We begin with a nanobody of 126 residues that has no settled place on its target: the model cannot say with confidence how it sits. That target is a peptidase C-terminal archaeal/bacterial domain-containing protein from an Anaerolineaceae bacterium, possibly just one domain of it. Every structure and outcome here is a model's prediction, plausible but never checked by experiment.

Here is the target: MSNAVKLPLIVGTPMTGIVTPTGNDVLGFSLEVQEGSTLELSFSKLSGNLNLGVVVLSPDNRVVFYGGLVLSDSLSTRFMLQEAGQYTIGVFRVELLPPDAPEATAFQVQGAINP

And here is the starting binder: EVQLLESGGGLVQAGDSLRLSCAASGRTFSSYSMGWFRQAPGKEREFVAAINWSDGKTYYADSVKGRFTISRDNAKNTVYLQMNSLKPEDTAIYYCAATRSRDVFAILVDEPYNYWGQGTQVTVSS

Computed backbone of the complex, before any changes:
Amino acid sequence: MSNAVKLPLIVGTPMTGIVTPTGNDVLGFSLEVQEGSTLELSFSKLSGNLNLGVVVLSPDNRVVFYGGLVLSDSLSTRFMLQEAGQYTIGVFRVELLPPDAPEATAFQVQGAINP
Amino acid sequence: EVQLLESGGGLVQAGDSLRLSCAASGRTFSSYSMGWFRQAPGKEREFVAAINWSDGKTYYADSVKGRFTISRDNAKNTVYLQMNSLKPEDTAIYYCAATRSRDVFAILVDEPYNYWGQGTQVTVSS
Repeated sequence: MSNAVKLPLIVGTPMTGIVTPTGNDVLGFSLEVQEGSTLELSFSKLSGNLNLGVVVLSPDNRVVFYGGLVLSDSLSTRFMLQEAGQYTIGVFRVELLPPDAPEATAFQVQGAINP
Repeated sequence: EVQLLESGGGLVQAGDSLRLSCAASGRTFSSYSMGWFRQAPGKEREFVAAINWSDGKTYYADSVKGRFTISRDNAKNTVYLQMNSLKPEDTAIYYCAATRSRDVFAILVDEPYNYWGQGTQVTVSS
């Protein structure tokens, strides 16, 4: 059973969290968006060996972006958010190509909103 | 190990309906989240719909919301995709997929899915 906890994302400030091998607390970050805003998102692993993914969901829980850190340690992206409302940035484990000795994995996510 | 077999694809006209089925065999079906993905020629595989095994909640891509419905029958180990108001843009190979993940974010993307069917072709002519 997944456990998602939503925390307010502080725009321009790196937010951190930990994903465990057993799928414990999966952190979601919320942000309020004006129609037509641009999101600048960066996502990286700080420590640990799990493969991670990040998803951005619209207010109606539709996927508007996905990026994976399967064989890489960071990503950055920029895209327009077409709807106004509360978006969710979800971070989770990707079980593709799992490590032999999985360990808790720290991540950092940072979002900037440009109206 | 889970084996998945899609059926129900075909050639239809714009505005028609189709129902895809995905029969699952092998391990316990009720412990898997199920998803539908599609791949049009020359494009990457994209998410269509998913149903979470832990709470039964359903999720849809924007392009199909309101037209497609995912459902499951645990007694028959089968997941369905009811596709209404089909458009030429829905033309693709449709894949059923399964994952043990119960993470609400993971089931929306293809990388966490470990088991995949061979796909069924849906072609919608204008």

We number sequentially along each chain, with no antibody numbering scheme, and compare each mutant with the running best, initially this starting design.

## Tyrosine at 111

First, tyrosine in place of the binder's Glu111, in CDR3: predicted binding stays put. An acid becomes an aromatic ring, but neither version docks convincingly, so there are no contacts to compare. We keep the glutamate.

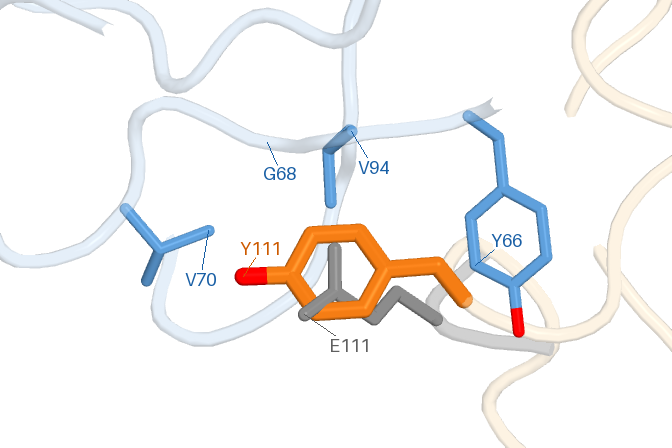
Tyrosine in place of Glu111 with target Tyr66, Gly68, Val70 and Val94; close-ups show the old side chain gray, the new one orange and the target blue. The close-ups each come from a single predicted structure, whose polar contacts are dashed; only those that persist from model to model count as bonds in the text.

## Leucine at 105

The mutant with leucine in place of Phe105, also in CDR3, is predicted to be affinity-lowering. Leucine stays hydrophobic while giving up the broad, flat ring. With both poses uncertain, contacts cannot explain the drop. Phenylalanine stays.

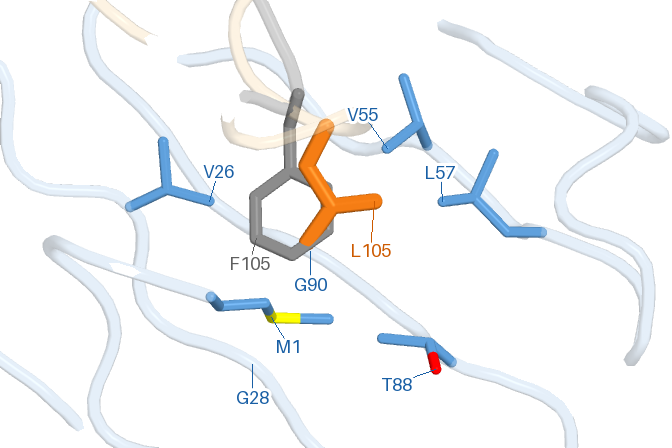
Leucine in place of Phe105, with target Val26, Val55, Leu57 and Thr88.

## Arginine at 109

Put simply, arginine in place of Val109 should make this binder stick less tightly. A compact, greasy CDR3 side chain becomes long and charged, though we still have no trustworthy pose to show why that hurts. We keep valine.

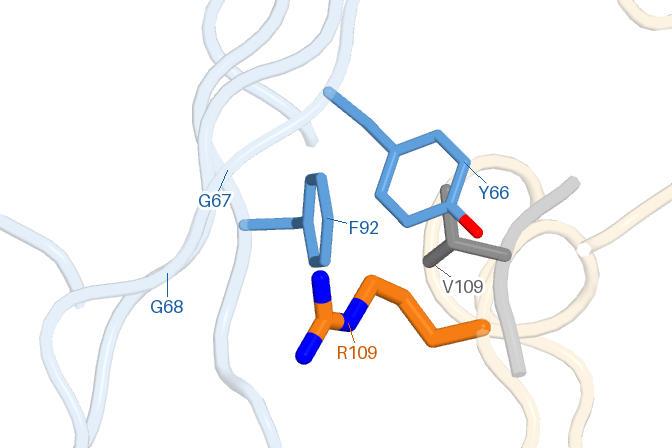
Arginine in place of Val109, with target Tyr66, Gly67, Gly68 and Phe92.

## Asparagine at 103

Honestly, asparagine in place of Asp103 looks like a big improvement in the model. The binder now has a well-defined pose, in which this CDR3 residue hydrogen-bonds to the backbone of target Gly23 and Asp25 and rests against target Phe92.

Why might so small a replacement matter? Asparagine has nearly the shape of aspartate, but it is neutral and its amide can donate hydrogen bonds. That probably suits a loop offering backbone carbonyls and carrying an acid of its own. This mutant becomes the running best.

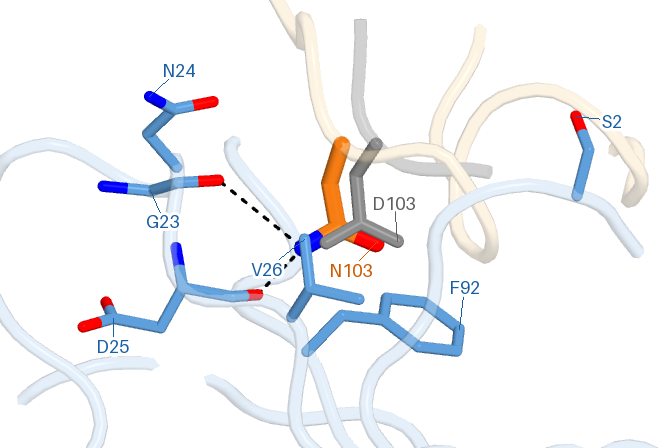
Asparagine in place of Asp103, with target Gly23, Asn24, Asp25 and Phe92.

## Histidine at 105

With histidine in place of Phe105, predicted binding goes sharply down. In the running best, the phenyl ring lies across the target's strands, touching Gly28, Val55, Leu57, Thr88, Gly90 and Phe92. Glycines have no side chains, so they likely leave a shallow hollow with largely hydrophobic walls. Histidine's smaller, polar ring seems a poor match, and the pose becomes uncertain. We keep phenylalanine.

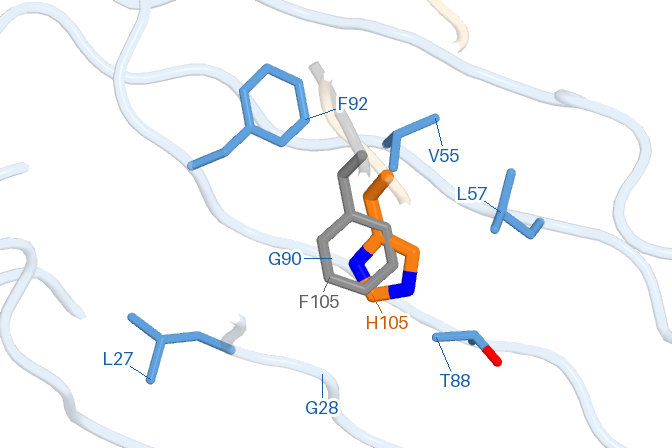
Histidine in place of Phe105, with target Gly28, Val55, Leu57, Gly90 and Phe92.

## Alanine at 105

Alanine in place of Phe105 comes out as strongly affinity-lowering in the prediction. A methyl group cannot cover the patch the ring occupied, and again the binder has no reliable placement. Taken with leucine and histidine, this suggests the site wants size, flatness and hydrophobicity together. Phe105 remains.

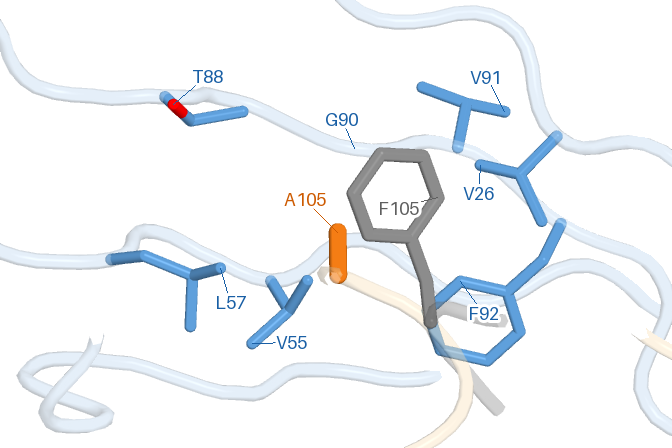
Alanine in place of Phe105, with target Val55, Leu57, Thr88 and Phe92.

## Tyrosine at 103

Tyrosine in place of Asn103 is expected to make the binder stick far less tightly. Asparagine reached the backbone of target Gly23 and Asp25; with tyrosine, the model can no longer settle on a pose. Since aspartate also fared poorly, removing the charge seems to be only part of the story, and a short amide probably matters too. Asparagine stays.

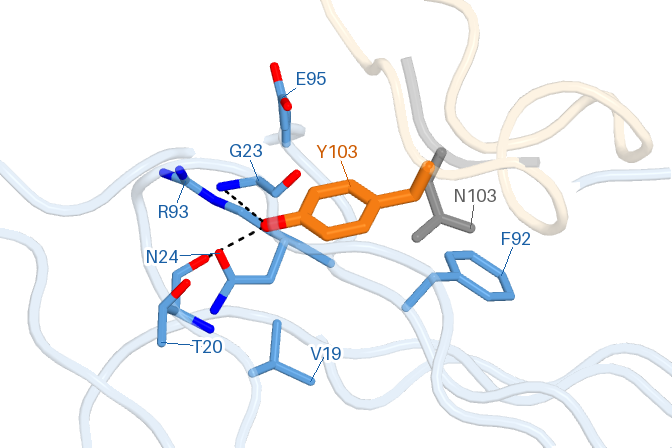
Tyrosine in place of Asn103, with target Gly23, Asn24, Phe92 and Arg93.

## Arginine at 101

The mutant with arginine in place of Ser101 looks like a major improvement in predicted binding. Serine, in CDR3, only grazed target Glu95. Arginine lies against target Gly23 and hydrogen-bonds to the backbone of Arg93 and Glu95. Its reach and its hydrogen-bond donors apparently outweigh having the positive charge of target Arg93 nearby.

The pose shifts as well. Binder Phe47 now meets target Val63, binder Tyr59 meets target Asn61, and binder Tyr60 forms a backbone-to-backbone hydrogen bond with that same asparagine. Binder Asp62 escapes the like charge of target Asp60, while Asn103 gives up its bond to target Gly23 and its contact with Phe92. The benefit may therefore be spread across the interface. This is our new running best, carrying Arg101 and Asn103.

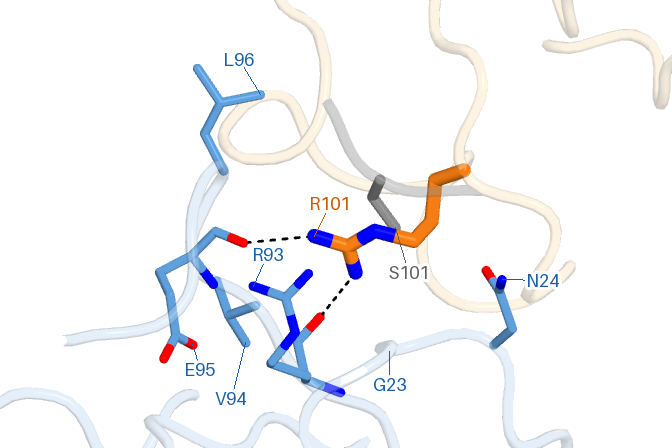
Arginine in place of Ser101, with target Gly23, Arg93, Val94 and Glu95.

## Leucine at 113

For leucine in place of Tyr113, in CDR3, computed binding falls steeply. Tyrosine only brushed target Leu96, whereas leucine sits against both Glu95 and Leu96. But the binder moves: its Trp53 and Ser54 pick up target Met1, its Asn103 picks up Val26, and its Arg101 leaves Arg93 and loses the backbone bonds there and at Glu95. The added contacts seem poor compensation for those bonds. We keep tyrosine.

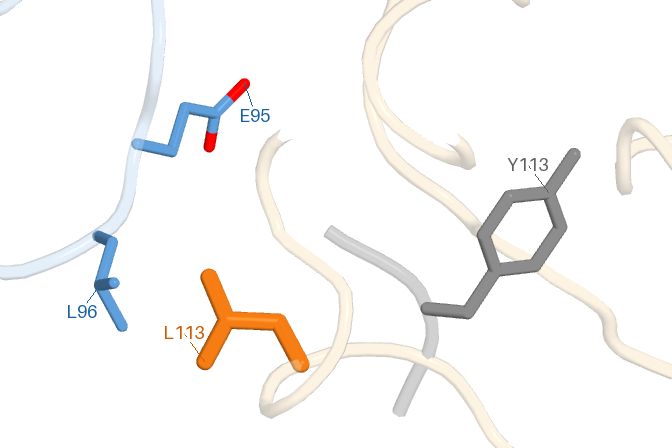
Leucine in place of Tyr113, with target Glu95 and Leu96 and the old binder laid onto the new pose.

## Threonine at 53

Threonine in place of Trp53 is modelled as affinity-preserving. Neither side chain at this CDR2 position makes lasting contact with the target, which is presumably why losing a large ring matters so little. The running best is unchanged.

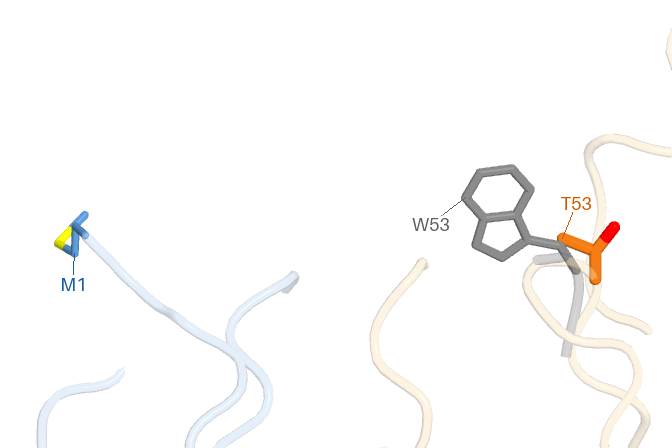
Threonine in place of Trp53, with target Met1.

## Glutamine at 58

Put simply, glutamine in place of Thr58 should leave the binder sticking about as before. Both polar side chains, here in CDR2, only skim target Asn61. Elsewhere, binder Asn103 gains contact with target Val26 and binder Glu111 with target Glu95, to no clear benefit. We stay with threonine.

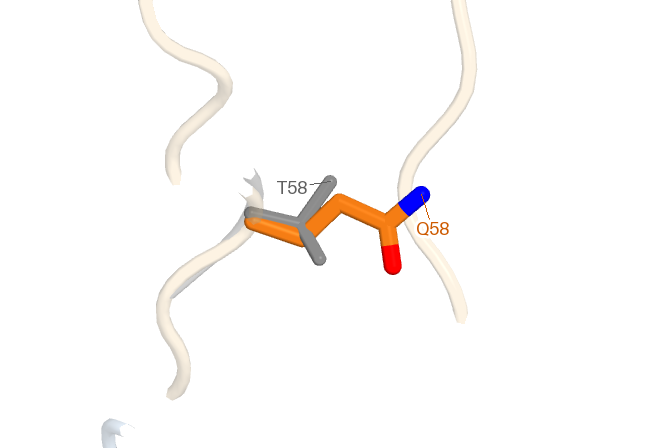
Glutamine in place of Thr58, with no target residue close enough to be drawn.

## Serine at 102

Serine in place of Arg102 looks like a long step backward in the model. This CDR3 arginine leaned on target Asn24 and hydrogen-bonded to it through its own backbone. Serine keeps no steady contact, so the long side chain may help hold that backbone in position.

Binder Arg101 and Asn103 gain bonds to the backbone of target Gly23. However, Asn103 loses touch with target Asn24, binder Leu108 leaves target Leu57, and binder Tyr60 loses its backbone bond to target Asn61. Arginine stays.

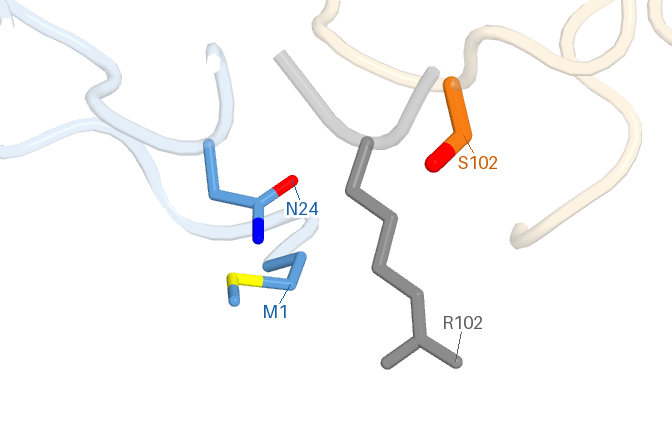
Serine in place of Arg102, with target Met1 and Asn24.

## Phenylalanine at 111

With phenylalanine in place of Glu111, expected binding drops a long way. Glutamate rested against target Val94; with the ring, there is no dependable pose. A rigid aromatic may be hard to accommodate here. Tyrosine made little difference earlier, but that binder had no settled pose to lose. We keep glutamate.

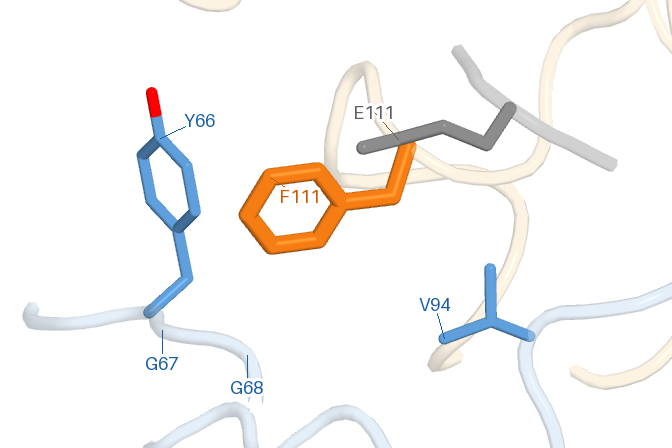
Phenylalanine in place of Glu111, with target Tyr66, Gly67, Gly68 and Val94.

## Arginine at 59

Arginine in place of Tyr59 is predicted to be severely affinity-lowering. The CDR2 tyrosine lay against target Leu57 and Asn61, and without it the docking becomes uncertain. A flexible, charged side chain probably cannot stand in for a ring that suits both a greasy neighbor and a polar one. Tyrosine stays.

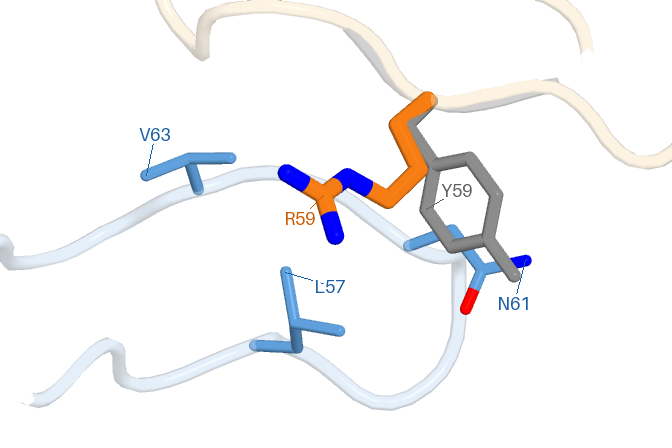
Arginine in place of Tyr59, with target Leu57, Asn61 and Val63 and the mutant laid onto the earlier design's pose.

## Isoleucine at 108

Isoleucine in place of Leu108 should make the binder stick much less tightly. Leucine, in CDR3, touched target Leu57 and Val63. Isoleucine keeps Val63 but trades Leu57 for Tyr66, while binder Arg102 loses its backbone bond to target Asn24 and Asn103 loses contact with it. These side chains are isomers, so shape is the likely cause: branching nearer the backbone may reposition the loop. We keep leucine.

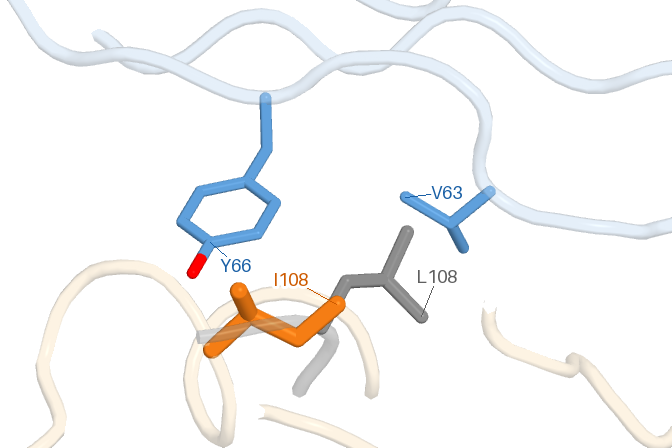
Isoleucine in place of Leu108, with target Val63 and Tyr66 and the old binder laid onto the new pose.

## Glycine at 111

Honestly, glycine in place of Glu111 looks like a big step backward in predicted binding. Glutamate's firm contact with target Val94 gives way to faint touches on Val94, Glu95 and Leu96. Binder Arg101 gains a bond to the backbone of target Gly23, but binder Tyr60 and Arg102 lose their backbone bonds to target Asn61 and Asn24, respectively. Removing the side chain may both weaken the local fit and loosen CDR3. Glutamate stays.

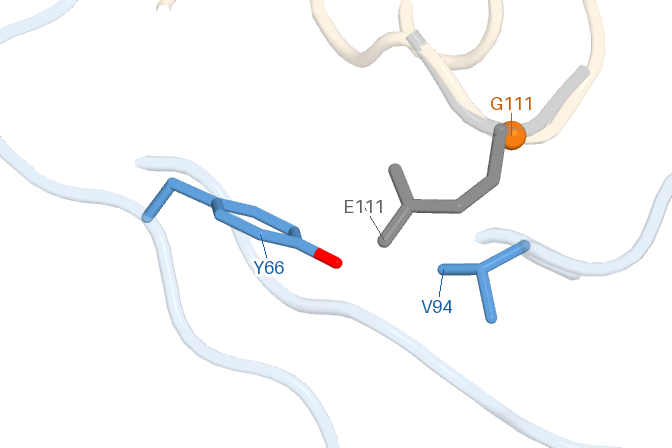
Glycine in place of Glu111, with target Tyr66 and Val94.

## What this target wants

The best design overall carries asparagine in place of Asp103 and arginine in place of Ser101. It has a confidently modelled interface and is predicted to bind far better than the start.

Here is its sequence: EVQLLESGGGLVQAGDSLRLSCAASGRTFSSYSMGWFRQAPGKEREFVAAINWSDGKTYYADSVKGRFTISRDNAKNTVYLQMNSLKPEDTAIYYCAATRRRNVFAILVDEPYNYWGQGTQVTVSS

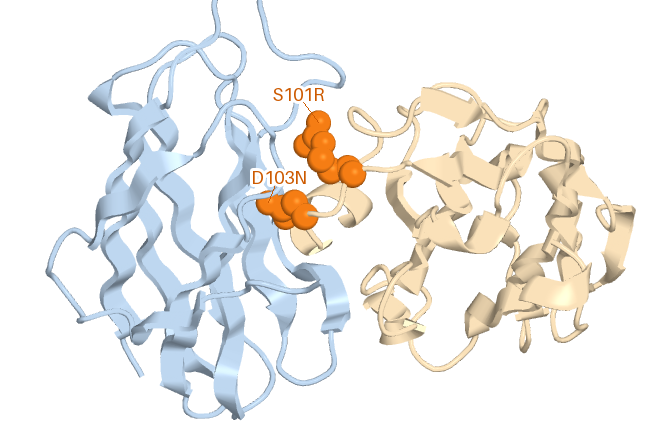
The whole final complex, with the target pale blue, the binder pale orange and the side chains that differ from the start as orange spheres.

The predictions favor a CDR3 that covers the target's strands with hydrophobic side chains. Binder Phe105 fills the patch around target Gly28, Val55, Leu57 and Gly90, and Leu108 meets target Leu57 and Val63. Binder Ala106 and Val109 touch target Phe92, with Val109 also reaching Tyr66.

Along the target's loops, they favor hydrogen bonds involving backbone: a short, neutral amide at binder position 103 for target Asp25, arginine at 102 for target Asn24, and arginine at 101 reaching target Arg93 and Glu95. Glutamate is preferred at 111, against target Val94.

CDR2 and the framework supply a second foothold. Binder Tyr59 covers target Leu57 and Asn61, and binder Tyr60 pairs its backbone with target Asn61 and Val63. Binder Phe47 touches that valine, and binder Asp62 forms a salt bridge with target Arg62, though these framework positions were never varied.

Binder positions 53 and 58 appear tolerant. The predictions argue against smaller or more polar residues at 105, acid or bulk at 103, serine at 101 or 102, arginine at 59 or 109, isoleucine at 108, and phenylalanine or glycine at 111. They also warn against extra local contact, as with leucine at 113, when it costs the hydrogen bonds that seem to hold CDR3 on the target.